Designing a minibinder against a hemerythrin domain protein

The target is a hemerythrin domain-containing protein from Paracoccaceae: MTDDTLSNRTALPDEFRLILRDLPREGWPAHPGFNGLAAFWLDRHLAFRRVLSHLETDAHALIDRRIDPDEHARRLVRLGSGLLNDLIGHHQIEDEAYFPELAALEPGIARGFEMLDRDHHALHELIDSFAAGANTVLRQEGEAARREAMARFLPDLTRFSRLLDRHLEDEEDLVLPVVLKHRVG

Our starting binder has 66 residues: KNYAKIVLAFLKEFEQNGSNGDEDDLDKFEKAYENGLNMLKERGADEEDIEKLKKKYEEIKKKFLQ

Co-folded model of the target and the binder:
Amino acid sequence: MTDDTLSNRTALPDEFRLILRDLPREGWPAHPGFNGLAAFWLDRHLAFRRVLSHLETDAHALIDRRIDPDEHARRLVRLGSGLLNDLIGHHQIEDEAYFPELAALEPGIARGFEMLDRDHHALHELIDSFAAGANTVLRQEGEAARREAMARFLPDLTRFSRLLDRHLEDEEDLVLPVVLKHRVG
Amino acid sequence: KNYAKIVLAFLKEFEQNGSNGDEDDLDKFEKAYENGLNMLKERGADEEDIEKLKKKYEEIKKKFLQ
Repeated sequence: MTDDTLSNRTALPDEFRLILRDLPREGWPAHPGFNGLAAFWLDRHLAFRRVLSHLETDAHALIDRRIDPDEHARRLVRLGSGLLNDLIGHHQIEDEAYFPELAALEPGIARGFEMLDRDHHALHELIDSFAAGANTVLRQEGEAARREAMARFLPDLTRFSRLLDRHLEDEEDLVLPVVLKHRVG
Repeated sequence: KNYAKIVLAFLKEFEQNGSNGDEDDLDKFEKAYENGLNMLKERGADEEDIEKLKKKYEEIKKKFLQ
């Protein structure tokens, strides 16, 4: 039995790949229904990944004294709060509208949408930890204290980035084939 | 089957997160609406649901054209 918890998962479990096998990723851009909801979904996910990449780059720059600490703080507030608000909103729409309707279209893989819903619960905890860690960095007085707080936060930021990426990839592999097969947008 | 709900969810998400005026985002918005509308008509959706979607689509489109 495969452990499908987010922290232990390395790919979308095989039992949920039924539609993906018929519609693999390399064929998505050429699919007649791709330009629309499917493309938008992938672009949203790419944007999340890009913001996290910027946050990681900025963290290293602060630690290495390659960025003004006040400029770093402004970027952390802007990028961090934007990311968290966007993720919360995105997950809410998925849980309330997308996932229930997509699961109804493909009952044979419906349990995969339940797994993704559990991922959202785990990510909510990581979002809270991200916010707490970011606020700890921002409240430090003095450049040295801020760098040290950032160095302690960086492993948590990296873990959040990896777990979010795992979730997003598995979500794409479950969702995109259903959207394309059924032309739902 | 409530396919209209998926299309409405997309329109709401686009309104919140895709309204930055990017031409590529607008093209995806237009295509997603067209795909969803065509699918609803092929599946026999009520005219009320179709009009609701058209109304929401036009509302969002006006925001982008300001």

The site is a mostly helical surface. The target offers nonpolar side chains such as Phe40, Tyr98, Leu105 and Val184, along with charged Asp43, Arg44 and Glu101, and the binder lays two helices against them. Every structure and binding outcome here is computed, and none is measured. Each round mutates the current lead and is judged against it.

We begin with Ile6Val in the binder's first helix, where isoleucine rests against the target's Tyr98, Glu101 and Val184. The variant shows much poorer predicted binding. It cannot be placed reliably on the target, which suggests that even one lost carbon spoils the fit here. We keep the starting design.

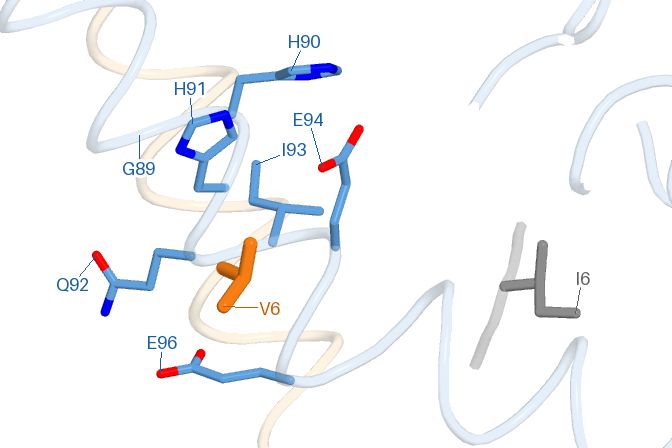
Ile6Val is overlaid on the earlier pose near target Gly89 to Glu94, with the old side chain gray, the new one orange and target residues blue. In every panel, a dashed line is a polar contact in that particular model; a bond that most other predictions lack is treated as absent in the text.

Next is Arg43Ser, in the second helix, where arginine only grazes the target's His182. There is reason to expect weaker binding, so we set it aside. Serine finds no lasting partner, and binder Ile6, Asp27 and Ala32 each lose a contact. The long arginine may help seat the binder indirectly.

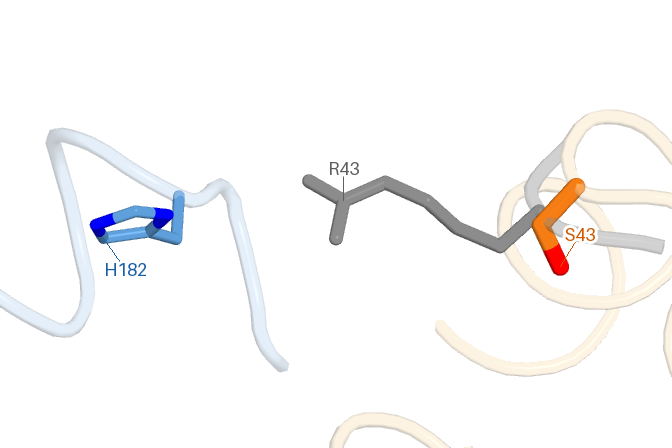
Arg43Ser is shown with target His182.

Round three pairs Val7Leu with Asn17Tyr in the first helix. Val7 brushes the target's Val184, and Asn17 lies against its Arg44. The pair seems to enhance predicted affinity and becomes the current lead. Leu7 makes no persistent contact, while Tyr17 reaches the target's Arg44, Asp86 and Gly89, and binder Ile6 picks up target Leu102. The ring's broader surface is a plausible cause, though either mutation could contribute.

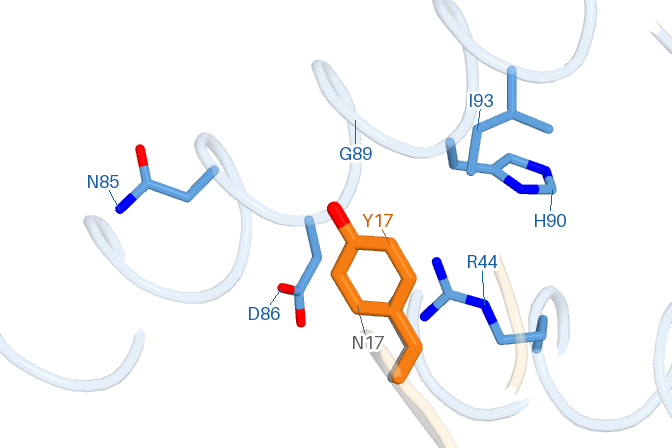
Asn17Tyr is shown with target Arg44, Asp86 and Gly89.

Now consider Met39Ala, in the second helix, where methionine leans on the target's Arg183. When you put it into the binder, predicted affinity rises, and we carry it forward. Alanine only skims the target's His182 and Arg183, but binder Asn35 gains a hydrogen bond to the backbone of target Gly33. Removing bulk may let the helix settle against the target's loops.

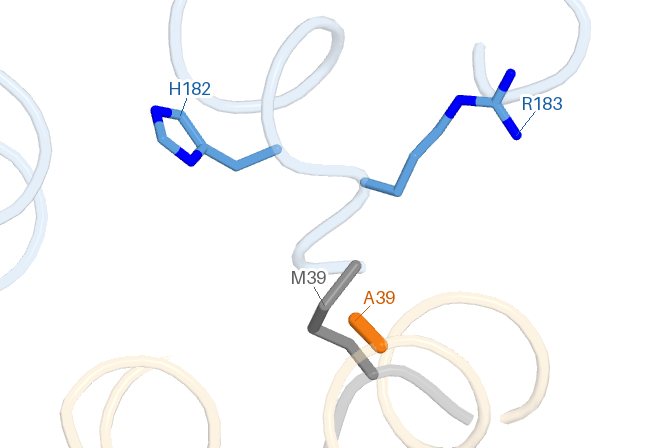
Met39Ala is shown with target His182 and Arg183.

Then come Asn2Ser and Ser19Lys. Asn2 hydrogen-bonds to the target's Glu101 and touches its Leu105, while Ser19, in a loop, has no regular partner. The variant shows better modelled binding, and both mutations join the current lead. Ser2 keeps those contacts and also nestles against Glu101, perhaps because it is shorter. Lys19 stays clear of the target, and binder Tyr17 loses target Gly89, so the contacts explain the gain only partly.

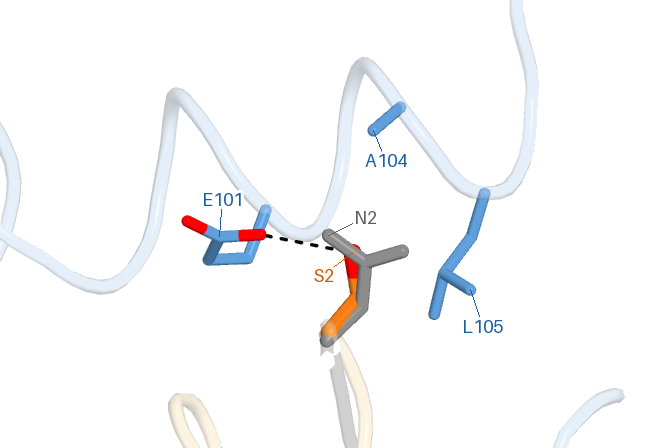
Asn2Ser is shown with target Glu101, Ala104 and Leu105.

Round six brings Tyr17Arg and Lys31Arg. Tyr17 lies on the target's Arg44, and Lys31, in the second helix, on its Asn35. We can expect weaker binding, and the lead stands. Both contacts survive, and Arg17 adds target Phe40, but it also brings positive charge close to Arg44. That repulsion may count, as may the lost hydrogen bond from binder Asp27 to target Asn35.

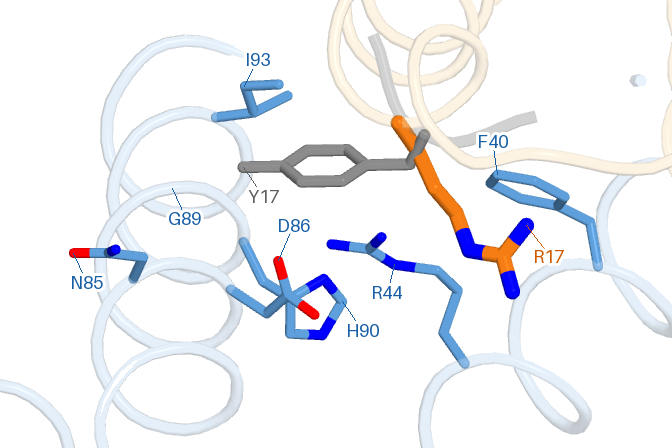
Tyr17Arg is shown with target Phe40, Arg44 and Asp86.

We turn to Tyr3Phe with Asn35His. Tyr3, early in the first helix, touches the target's Leu105, His182 and Val184 and hydrogen-bonds to His182. The binder's Asn35 bonds to the target backbone at Gly33 and Gly185. The pair seems to diminish predicted affinity sharply and is dropped. Phe3 loses His182, while His35 presses on the target's Gly33 loop and keeps only the Gly185 bond. Either lost bond could matter.

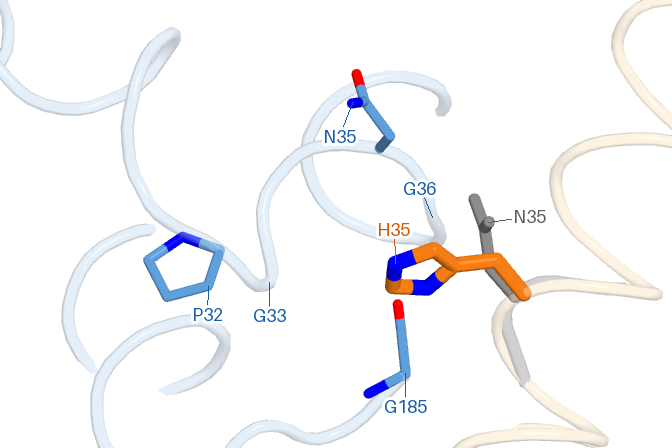
Asn35His is shown with target Gly33, Asn35, Gly36 and Gly185, with the old binder overlaid on the new pose.

Round eight combines Tyr3Phe with Gly36Ser. Besides the tyrosine's bond to target His182, this involves a second-helix glycine that lightly meets the target's Arg183, Val184 and Gly185. With these in the binder, predicted affinity falls steeply, and we keep neither. Phe3 retains the packing but cannot hydrogen-bond, and Ser36 bonds to the Val184 backbone. Both Phe3 variants lack the hydroxyl, which makes it a suspect, though serine may also crowd the loop.

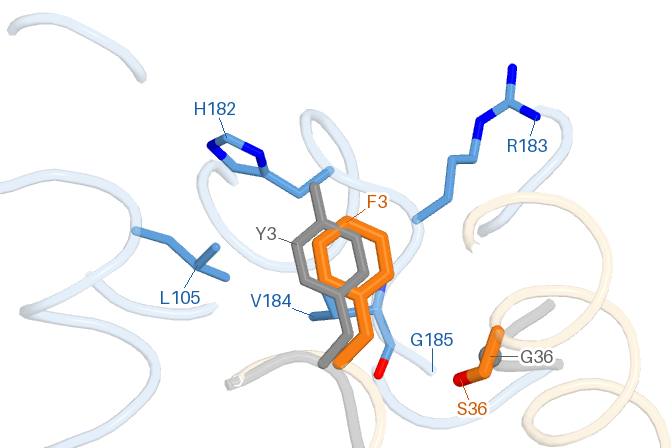
Tyr3Phe and Gly36Ser are shown with target Leu105 and His182 to Gly185.

Next, Tyr17Glu and Lys31Leu replace the residues resting on the target's Arg44 and Asn35. The variant shows poorer predicted binding and is set aside. Both contacts remain, but Glu17 sits near the target's negative Asp86, and binder Asp27 again loses its hydrogen bond. With opposite target charges nearby, position 17 may suit a neutral residue.

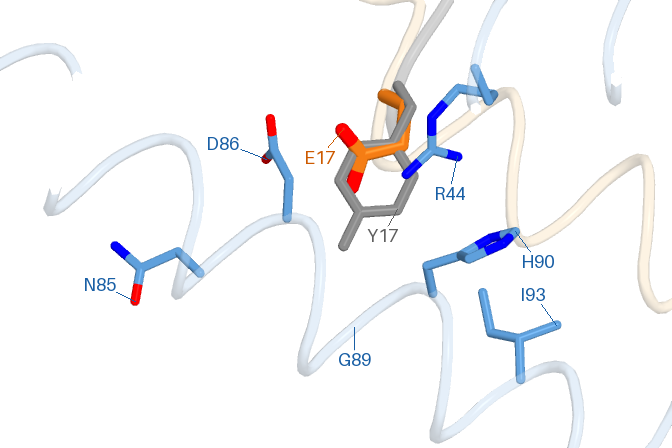
Tyr17Glu is shown with target Arg44, Asp86 and Gly89.

Round ten makes Glu13Pro and Gln16Asn in the first helix. Glu13 touches the target's Phe40 and Ile93, forms a salt bridge with Arg44 and hydrogen-bonds to Tyr98, while Gln16 has no stable contact. There is reason to expect far weaker binding, so the lead stays. No dependable pose emerges. Proline is the likelier cause, since it removes the charge and disrupts helices.

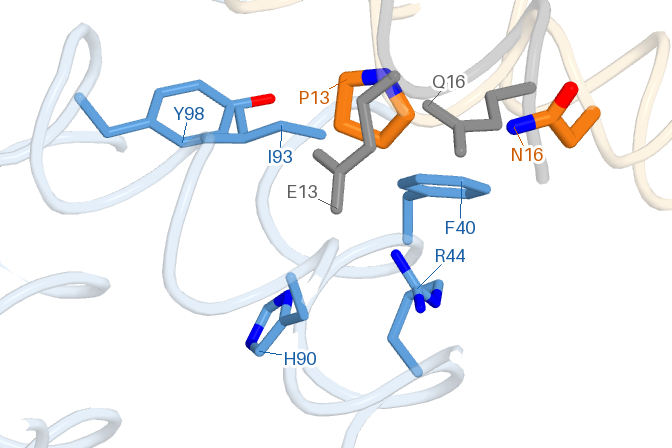
Glu13Pro and Gln16Asn are overlaid on the earlier pose with target Phe40, Arg44, Ile93 and Tyr98.

Now take Ile6Ala with Lys28Leu. Ile6 sits among the target's Tyr98, Glu101, Leu102 and Val184. Lys28, in the second helix, lies across target Ala39 and Phe40 and forms a salt bridge with Asp43. The pair seems to cut predicted affinity greatly and is discarded. The binder adopts another pose, with Ala6 scarcely reaching Tyr98 and Leu28 against the target's Leu46, Ala47 and Arg50. Probably each helix has lost an anchor.

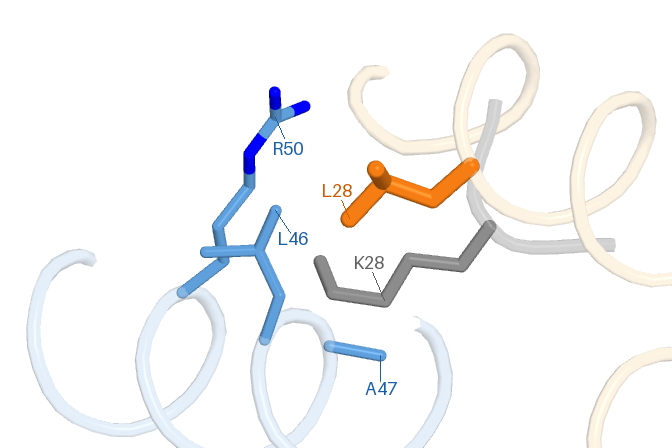
Lys28Leu is shown with target Leu46, Ala47 and Arg50, with the old binder overlaid on the new pose.

In round twelve we have Lys5Phe and Lys31Glu. Lys5 forms a salt bridge with the target's Glu101, and Lys31 touches its Asn35. Put these in, and expected affinity falls a long way, so neither is kept. The model finds no convincing placement. Losing the bridge and making the binder more negative could both hurt beside the target's acidic residues.

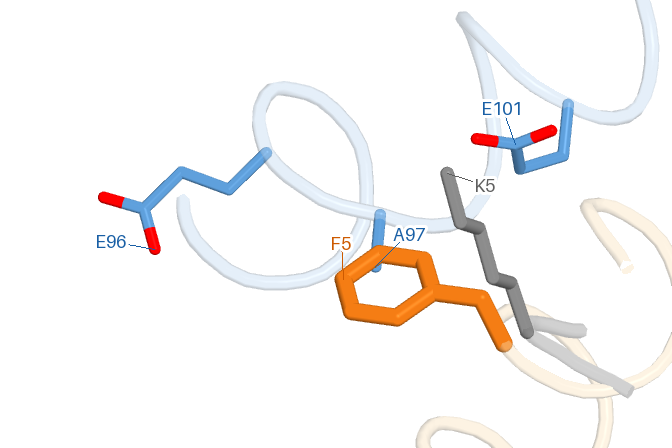
Lys5Phe is overlaid on the earlier pose with target Glu96, Ala97 and Glu101.

Next are Ile6Leu and Tyr17Glu, changing the isoleucine between the target's Tyr98 and Val184 and the tyrosine on its Arg44. The variant shows much poorer computed binding, and the lead holds. Leu6 keeps the same neighbors, and Glu17 forms a salt bridge with Arg44, though still near target Asp86. Binder Phe10, Asp27 and Asn35 all lose hydrogen bonds. The earlier Glu17 variant suffered less, hinting that leucine's different branching unsettles the fit.

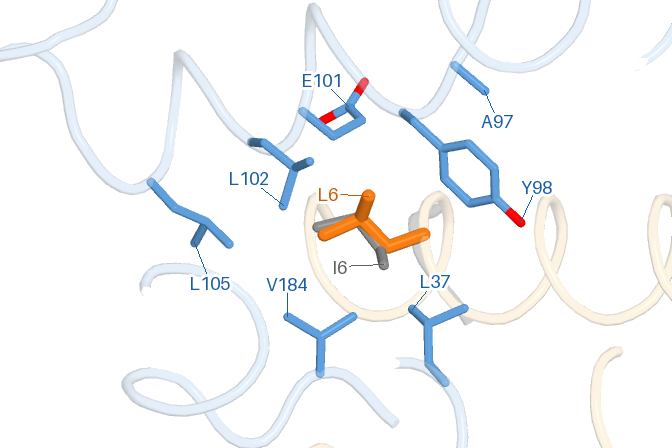
Ile6Leu is shown with target Tyr98, Glu101, Leu102 and Val184.

Round fourteen joins Ile6Val to Ala9Met. The old residues, a helical turn apart, both touch the target's Tyr98. We can expect far weaker binding, and we pass over the pair. There is no trustworthy pose. Valine alone already had this effect, so we learn little about methionine.

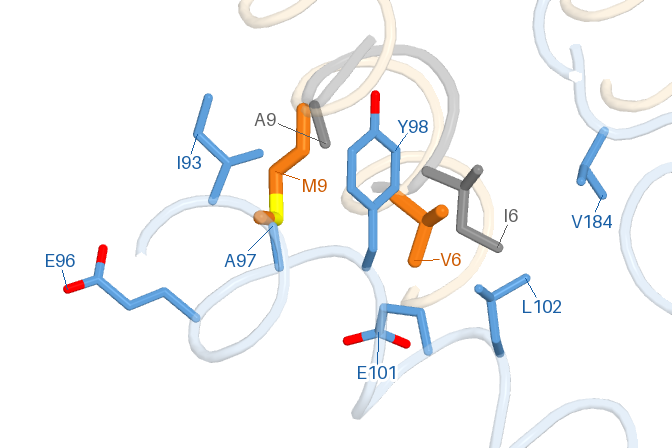
Ile6Val and Ala9Met are overlaid on the earlier pose with target Ala97, Tyr98, Glu101 and Val184.

Then we try Asn35Ser and Ala39Asp. The binder's Asn35 bonds to the backbone of target Gly33 and Gly185, and its Ala39 grazes target His182 and Arg183. The pair seems to diminish predicted affinity severely and is left behind. Ser35 holds no lasting contact, and Asp39 only brushes Arg183 and Gly185. Serine is probably too short to span the loops, while aspartate adds charge without a salt bridge.

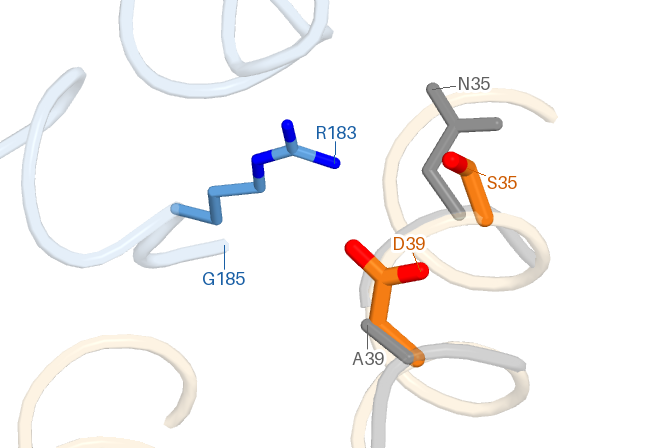
Asn35Ser and Ala39Asp are shown with target Arg183 and Gly185, with the old binder overlaid on the new pose.

Round sixteen makes Tyr3Arg and Ala32Ile. Tyr3 touches the target's Leu105, His182 and Val184, while Ala32, in the second helix, tucks against its Gly36, Leu37 and Gly185. With both in the binder, predicted affinity drops sharply, and the lead is unchanged. Arg3 still hydrogen-bonds to His182 but loses Leu105, and Ile32 trades Gly185 for target Phe40. Position 3 may need ring and hydroxyl together, or isoleucine may wedge the helix away.

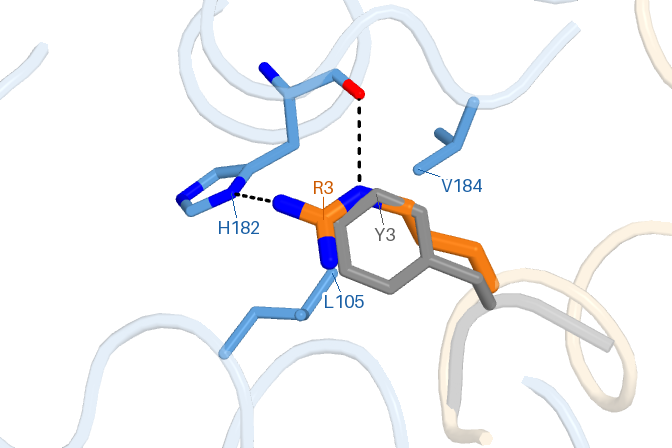
Tyr3Arg is shown with target Leu105, His182 and Val184.

Now come Lys5Arg and Gly36Lys. Lys5 pairs with the target's Glu101, and the binder's Gly36 skims the target loop from Arg183 to Gly185. The variant shows much poorer predicted binding and is not kept. No reliable pose appears. Since arginine preserves the charge, a long lysine in glycine's small space is the likelier explanation, though the two are not tested separately.

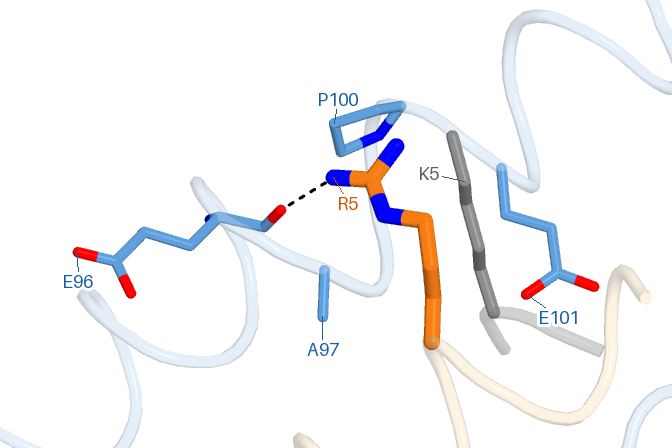
Lys5Arg is overlaid on the earlier pose with target Glu96, Ala97, Pro100 and Glu101.

The best design overall is therefore the lead from round five, carrying Asn2Ser, Val7Leu, Asn17Tyr, Ser19Lys and Met39Ala. Its interface is confidently modelled, and it is predicted to bind far better than the start.

Here is its sequence: KSYAKILLAFLKEFEQYGKNGDEDDLDKFEKAYENGLNALKERGADEEDIEKLKKKYEEIKKKFLQ

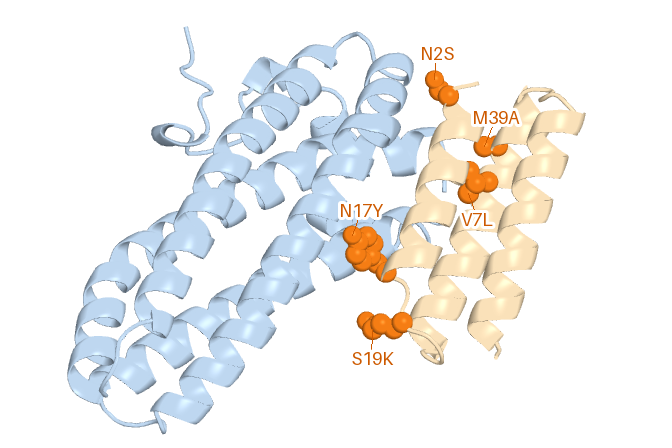
The final complex has the target in pale blue, the binder in pale orange and side chains that differ from the start as orange spheres.

So what does this target want? On the binder's first helix, the predictions favor isoleucine at 6, fitted between target Tyr98 and Val184, and tyrosine at 3, packing on Leu105 and bonding to His182. They favor Ser2 and Lys5 facing target Glu101, and Glu13 and a neutral Tyr17 beside target Arg44. Binder Phe10 and Phe14 cover target Phe40, but remain untested.

On the second helix, they favor Lys28 opposite target Asp43, asparagine at 35 to bond with the target's loop backbones, small residues at 32, 36 and 39, and the long Arg43. Most of these preferences come from paired mutations, so they are less certain than those at 6, 39 and 43. The predictions argue against reshaping Ile6, charging position 17, putting proline in the first helix, giving up the salt bridges, or adding bulk where the second helix meets the target's loops.